Researcher: The target is a SPOR domain-containing protein from Bacteroidota.

Target sequence: MAKIAVKTYKEAVEATPDVKNCFQAGLSGLGTNSTKVNAVNTRLFNGSVNIDLCTATKYANENRWDYSFGYNDKAYFIEVHPANTSEVDVVIKKLQWLKNWLSSQAPELNKIKAQTPYYWIQSGKGAILPGSNQARKVAQAGIKPMPSLRLS

Starting nanobody, numbered sequentially along the chain: QVQLVESGGGLVQAGGSLRLSCAASGNISIFQLFGWYRQTPGSQRELVATILMVNGKAAGNTNYVDSVKGRFTISGDNAKNTVYLQMSSLKPEDTAVYYCNLRAQLPGRDRKYDYWGQGTQVTVSS

Modeller: All structures and binding effects here are computed predictions, not laboratory measurements.

Researcher: With the starting nanobody as the reference, what does p.Val54Glu in CDR2 do?

Modeller: It is predicted to diminish binding sharply. The binder's valine only grazes target Asn21, Cys22 and Gln24, yet with glutamate no reliable binding arrangement emerges. A charge may be costly to accommodate there. The reference stays.

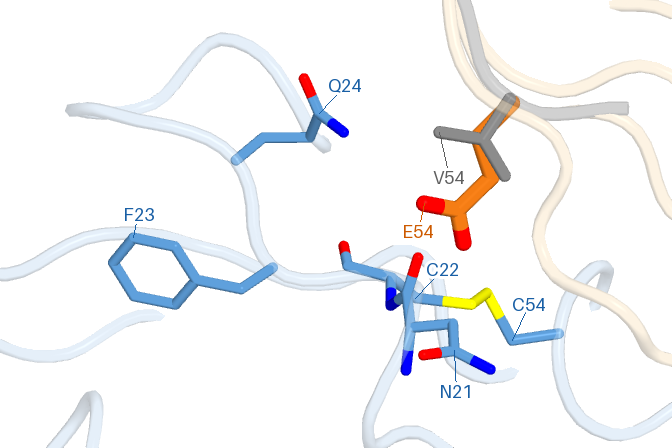
Mutation p.Val54Glu, overlaid on the reference pose near target Asn21, Cys22 and Gln24, with the old side chain gray, the new one orange and target residues blue. These views use one predicted model apiece and draw its polar contacts as dashes; a bond that most other predictions lack is treated as absent in the text.

Researcher: What about p.Leu33Ser/p.Arg103Ser, in CDR1 and CDR3?

Modeller: This pair is also predicted to diminish binding greatly, leaving the pose uncertain. Binder Leu33 brushes the target helix at Leu53, Ala56 and Thr57, while binder Arg103 rests against that same Leu53. Two small polar replacements may leave the helix poorly covered, but their effects cannot be separated. Neither is kept.

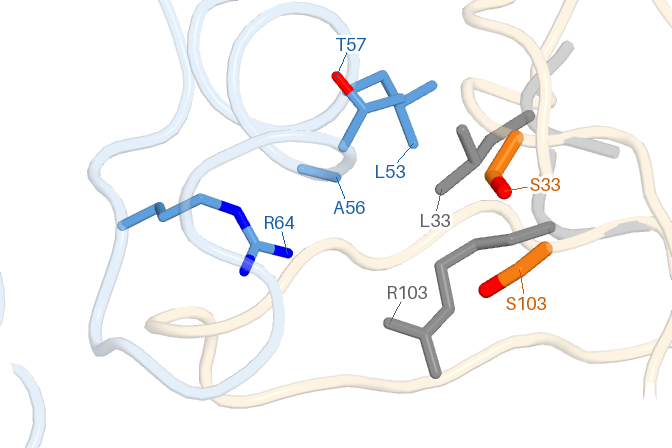
Mutations p.Leu33Ser/p.Arg103Ser, overlaid on the reference pose beside target Leu53, Ala56, Thr57 and Arg64.

Researcher: And p.Ile30Lys in CDR1?

Modeller: The candidate is predicted to diminish binding and is dropped. Isoleucine fits against target Gln24 and Ser28, whereas lysine only skims them. Binder Arg103 and Lys112 also lose their packing with target Leu53. A compact, branched side chain probably seats this loop better than a flexible, charged one.

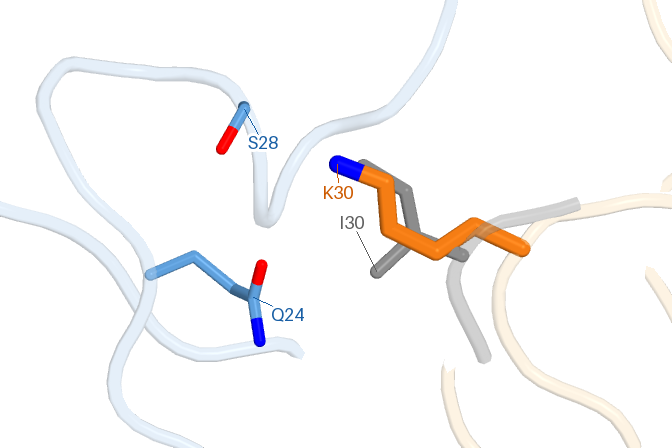
Mutation p.Ile30Lys beside target Gln24 and Ser28.

Researcher: How does p.Phe31Ile, next door, fare?

Modeller: It too is predicted to diminish binding, so phenylalanine stays. The ring reaches target Cys22, Gln24, Gly29, Asn50, Leu53 and Cys54, of which isoleucine retains only Leu53 and Cys54. Other contacts go too, including the hydrogen bond from binder Asn55 to target Gln24. Being hydrophobic seems insufficient without the ring's breadth.

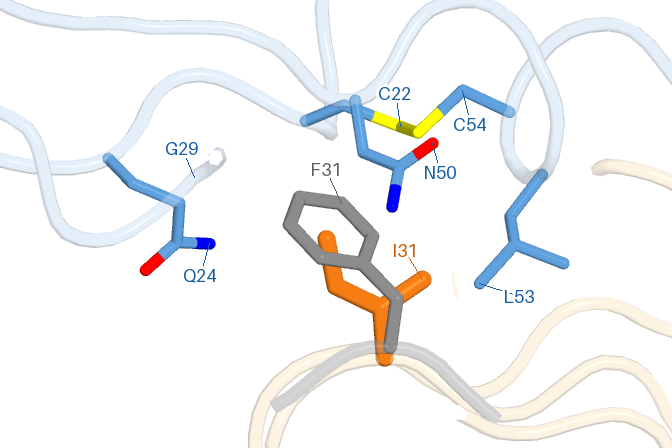
Mutation p.Phe31Ile among target Cys22, Gln24, Gly29, Asn50, Leu53 and Cys54.

Researcher: What happens with p.Ile30Gln/p.Pro107Tyr, in CDR1 and CDR3?

Modeller: Together they are predicted to diminish binding severely, and the reference stands. No dependable pose remains. Glutamine replaces the nonpolar side chain lying against target Gln24 and Ser28, while tyrosine removes a loop-stiffening proline at the edge of target Thr32. Either or both could be responsible.

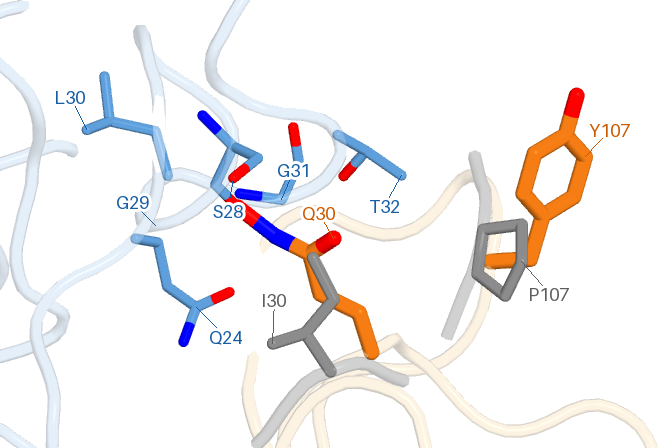
Mutations p.Ile30Gln/p.Pro107Tyr near target Gln24, Ser28 and Thr32.

Researcher: What does a larger ring do, with p.Phe31Trp?

Modeller: Tryptophan is predicted to diminish binding heavily and is rejected. The nanobody can no longer be placed with confidence. Taken with the isoleucine result, this suggests that the site between target Cys22, Asn50 and Leu53 matches phenylalanine's shape, with little room to spare.

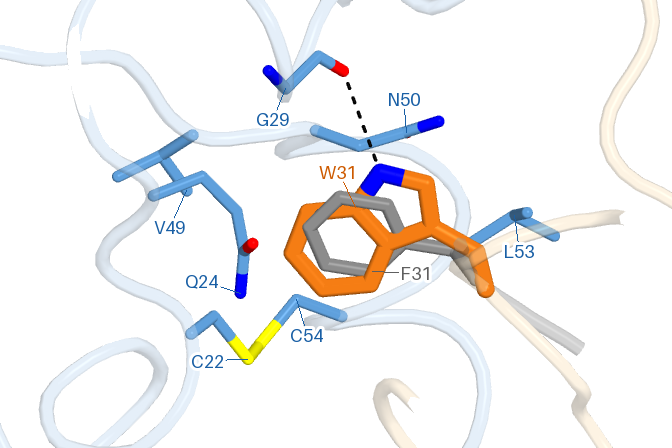
Mutation p.Phe31Trp among target Cys22, Gln24, Asn50, Leu53 and Cys54.

Researcher: And p.Leu52Gly in CDR2?

Modeller: That is predicted to diminish binding by a wide margin, so leucine remains. It nestles against target Leu53 and Cys54, and with glycine the pose becomes unreliable. Removing the side chain probably opens a gap in this hydrophobic patch and may loosen CDR2.

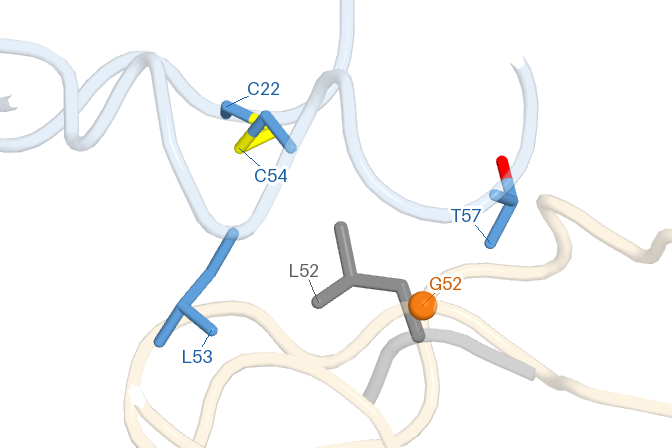
Mutation p.Leu52Gly, overlaid on the reference pose beside target Leu53 and Cys54.

Researcher: How about p.Pro107Leu in CDR3?

Modeller: Leucine is predicted to diminish binding and is not retained. Both residues make only glancing contact with target Thr32, so the contacts do not explain the result. Proline may help by restricting the loop's shape.

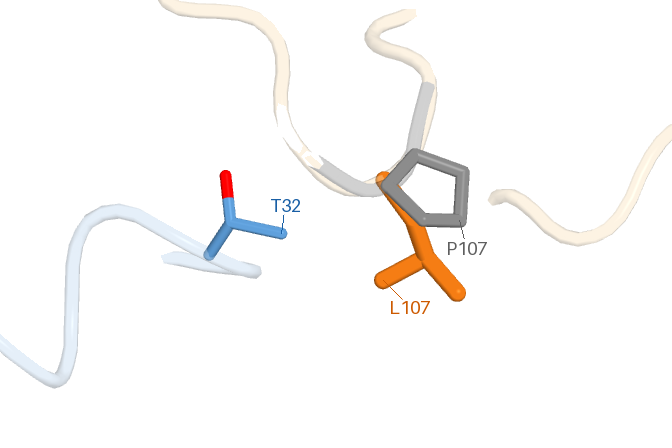
Mutation p.Pro107Leu beside target Thr32.

Researcher: What of its neighbour, p.Gly108Arg?

Modeller: This mutation is predicted to diminish binding as well, and glycine stays. Glycine lies lightly against target Thr32, while arginine finds no stable partner and the nanobody shifts. Binder Leu33 gains packing with target Leu53, but binder Gln105 and Arg109 lose their hydrogen bonds to target Thr32, and binder Asp110 loses its salt bridge to target Lys36. The loop may need glycine's small size or backbone freedom.

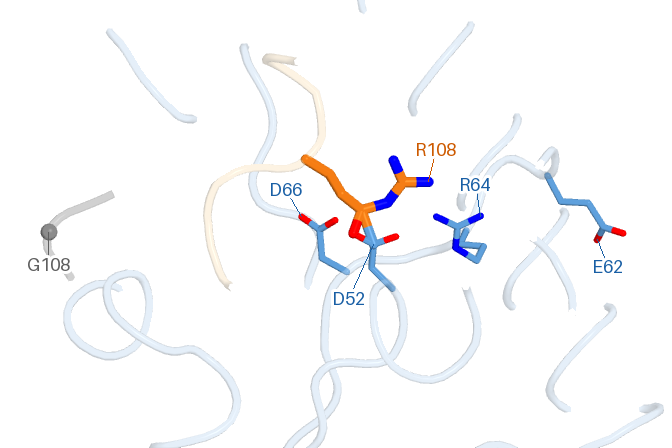
Mutation p.Gly108Arg, with the old binder overlaid on the new pose, near target Asp52, Glu62, Arg64 and Asp66.

Researcher: What comes of p.Val54His/p.Asp110Gln, in CDR2 and CDR3?

Modeller: The combination is predicted to diminish binding drastically and is discarded, with no trustworthy pose. Binder Asp110 pairs with target Lys36, rests against target Ser123 and bonds through its backbone to target Asn33. Neutral glutamine cannot form that salt bridge. However, histidine also adds bulk and polarity where valine grazes target Cys22, so the cause is unresolved.

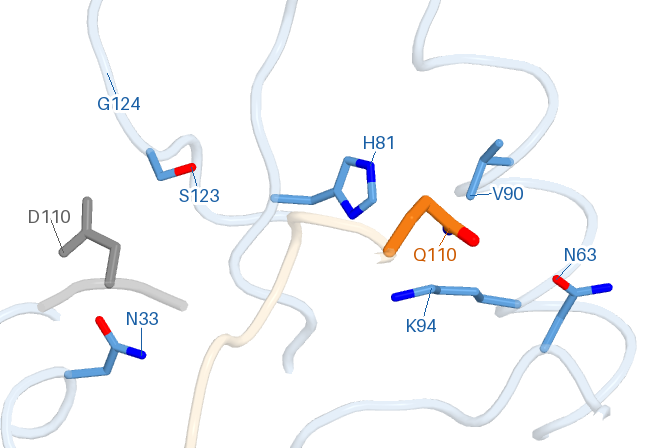
Mutation p.Asp110Gln, overlaid on the reference pose near target Asn33 and Ser123.

Researcher: And p.Leu52Tyr/p.Arg103Lys?

Modeller: These are predicted to diminish binding steeply, so the reference is unchanged. Both original residues lean on target Leu53, and the candidate has no convincing pose. Tyrosine may crowd the space beside target Cys54, while lysine preserves a positive charge near target Arg64. Neither effect is isolated.

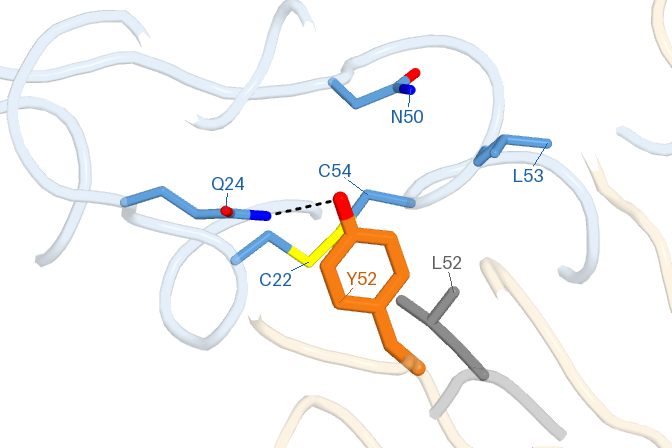
Mutation p.Leu52Tyr near target Cys22, Leu53 and Cys54.

Researcher: What does p.Leu106Tyr do in CDR3?

Modeller: It is predicted to diminish binding and is set aside. Leucine just reaches target Thr32, whereas tyrosine makes no lasting contact. The pose moves, breaking hydrogen bonds from binder Gln105 and Arg109 to target Thr32, and from binder Asn55 to target Gln24. The ring may disturb how the loop sits.

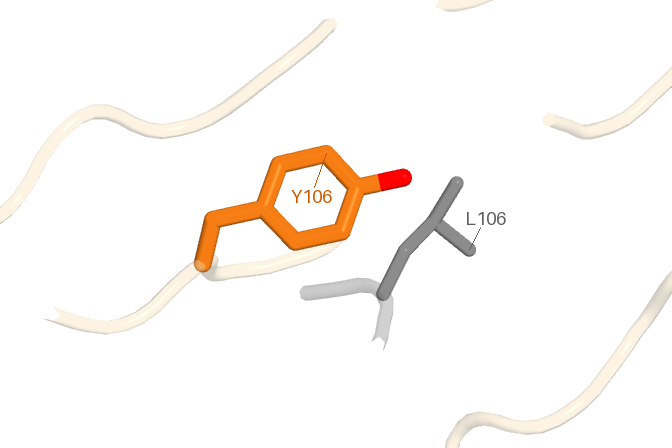
Mutation p.Leu106Tyr, with the old binder overlaid on the new pose and no target residue close enough to draw.

Researcher: Back in CDR1, how does p.Phe31Ser fare?

Modeller: Serine is predicted to diminish binding greatly, and phenylalanine again stays. The pose is unresolved, plausibly because a small polar side chain leaves the site between target Cys22 and Leu53 unfilled.

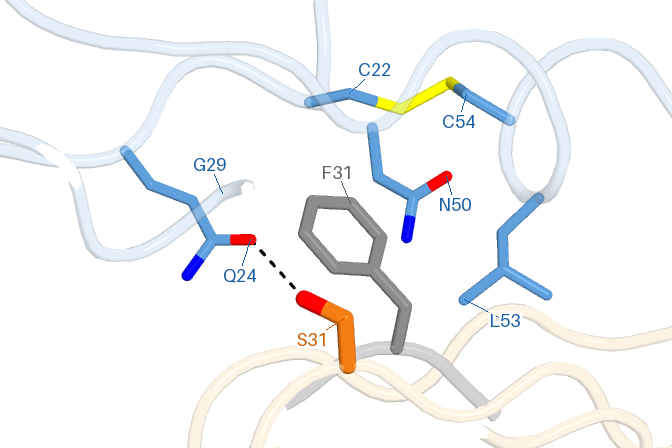
Mutation p.Phe31Ser among target Cys22, Gln24, Asn50, Leu53 and Cys54.

Researcher: And p.Leu33Gly?

Modeller: Alone, it is predicted to diminish binding sharply and is not adopted. The pose becomes uncertain, although leucine only brushes target Leu53, Ala56 and Thr57. Such light contact hardly accounts for the loss, so leucine may also support the binder's own loops.

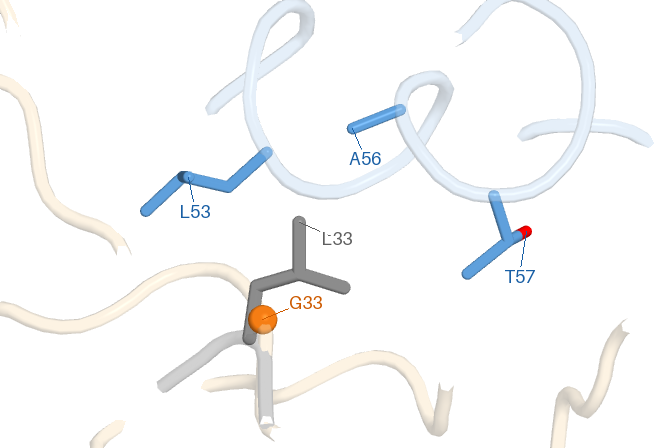
Mutation p.Leu33Gly, overlaid on the reference pose beside target Leu53, Ala56 and Thr57.

Researcher: What about p.Arg103Tyr in CDR3?

Modeller: Tyrosine is predicted to boost binding, and this candidate becomes the reference. It keeps the packing against target Leu53, adds a hydrogen bond to target Asp52 and removes a positive charge close to target Arg64. Relieving that repulsion while still covering the leucine probably helps. At target Thr32, a backbone hydrogen bond from binder Gly108 replaces the bonds from binder Gln105 and Arg109.

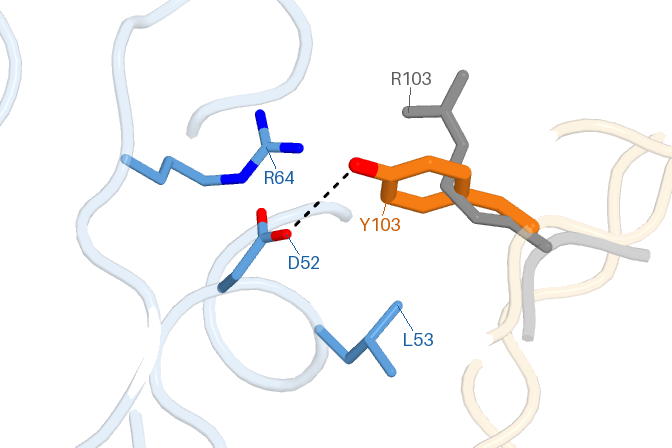
Mutation p.Arg103Tyr beside target Asp52, Leu53 and Arg64.

Researcher: On that background, what does p.Arg111Met/p.Lys112Tyr do in CDR3?

Modeller: The pair is predicted to boost binding further, and both mutations join the reference. Methionine lies against target Pro82, as arginine does. Tyrosine gives up lysine's salt bridges to target Asp52 and Asp66, but stays against target Leu53 and hydrogen-bonds to target Asn50. Binder Gln105 trades its bond to target Tyr67 for bonds to Thr32, while binder Gly108 lets go of that threonine and binder Phe31 loses target Gly29. Uncharged side chains may better suit the nonpolar proline and leucine, though neither mutation can take the credit alone.

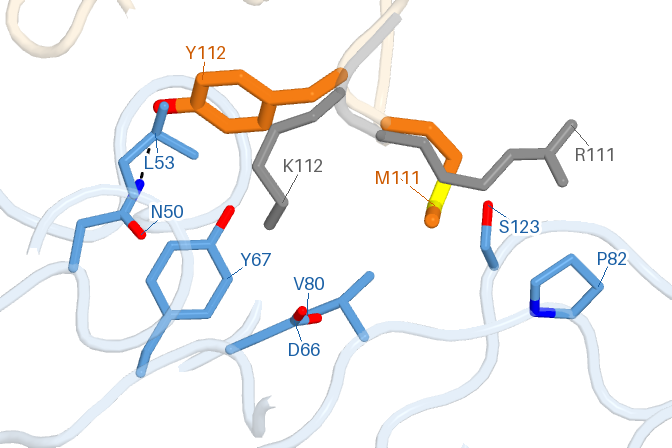
Mutations p.Arg111Met/p.Lys112Tyr near target Asn50, Leu53, Asp66 and Pro82.

Researcher: How does p.Leu33Ala compare?

Modeller: It is predicted to diminish binding severely, so leucine is retained. As with glycine and the serine-containing pair, no reliable pose emerges. The common thread appears to be lost bulk beside target Leu53, Ala56 and Thr57.

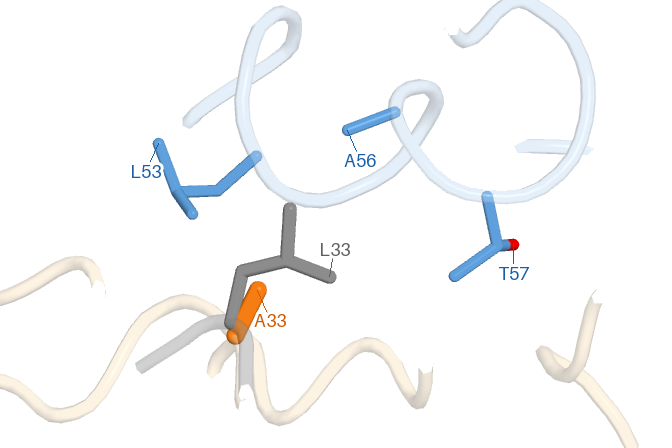
Mutation p.Leu33Ala, overlaid on the reference pose beside target Leu53, Ala56 and Thr57.

Researcher: And p.Gln32Ile in CDR1?

Modeller: Isoleucine is predicted to boost binding and enters the reference. Old and new side chains both just skim target Leu53, so the contacts offer no clear explanation. A nonpolar residue may simply suit these surroundings better.

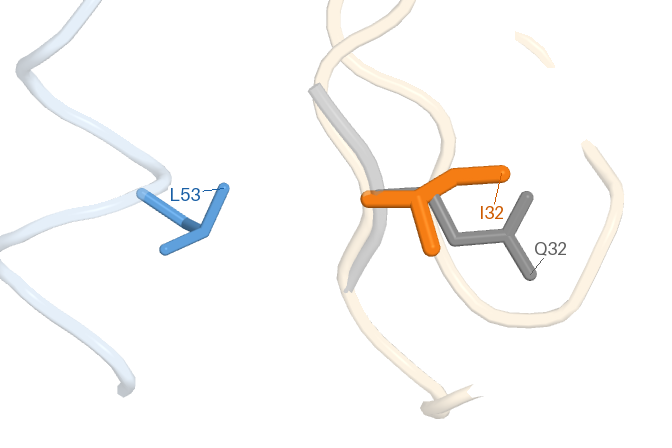
Mutation p.Gln32Ile beside target Leu53.

Researcher: Which design is best overall?

Modeller: The one carrying p.Gln32Ile/p.Arg103Tyr/p.Arg111Met/p.Lys112Tyr. It is predicted to boost binding greatly over the starting nanobody, and its interface is modelled with confidence.

Final sequence: QVQLVESGGGLVQAGGSLRLSCAASGNISIFILFGWYRQTPGSQRELVATILMVNGKAAGNTNYVDSVKGRFTISGDNAKNTVYLQMSSLKPEDTAVYYCNLYAQLPGRDMYYDYWGQGTQVTVSS

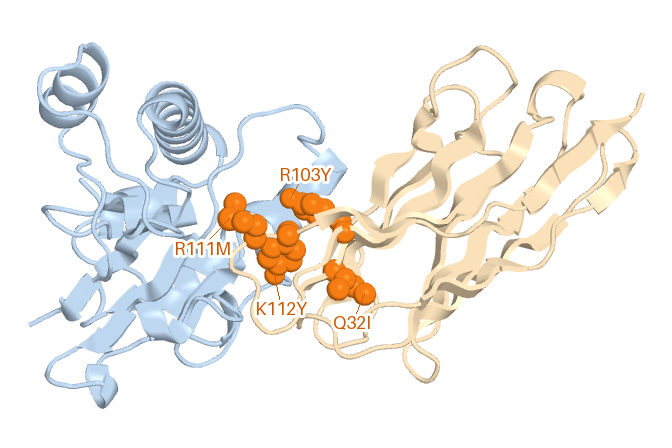
The whole final complex, with the target pale blue, the binder pale orange and side chains that differ from the start as orange spheres.

Researcher: What does this target want from a binder?

Modeller: The predictions favor hydrophobic and aromatic cover for the target helix around Leu53 and Cys54. On the binder, that means phenylalanine at 31, leucine at 33 and 52, and tyrosine at 103, with isoleucine at 30 and 32. Methionine at 111 and tyrosine at 112 are favored as a pair. Tyr112 keeps its hydrogen bond to target Asn50 in the final model, whereas Tyr103 retains only its packing.

Polar contacts surround this core. Binder Gln105 and the Arg109 backbone hold target Thr32, and binder Asp110 engages target Asn33, Lys36 and Ser123. The binder's Ala59 backbone bonds to target Asn21, while framework Asn61 and Asn63 bond to the backbone of target Cys54 and Thr57. None of these binder residues is varied alone, so their individual importance is uncertain.

The predictions argue against shrinking binder Leu33 or Leu52, resizing Phe31, putting lysine at 30 or glutamate at 54, and keeping arginine at 103 near target Arg64. They also favor leaving binder Leu106, Pro107 and Gly108 intact, since even residues that hardly meet the target may hold a loop in place.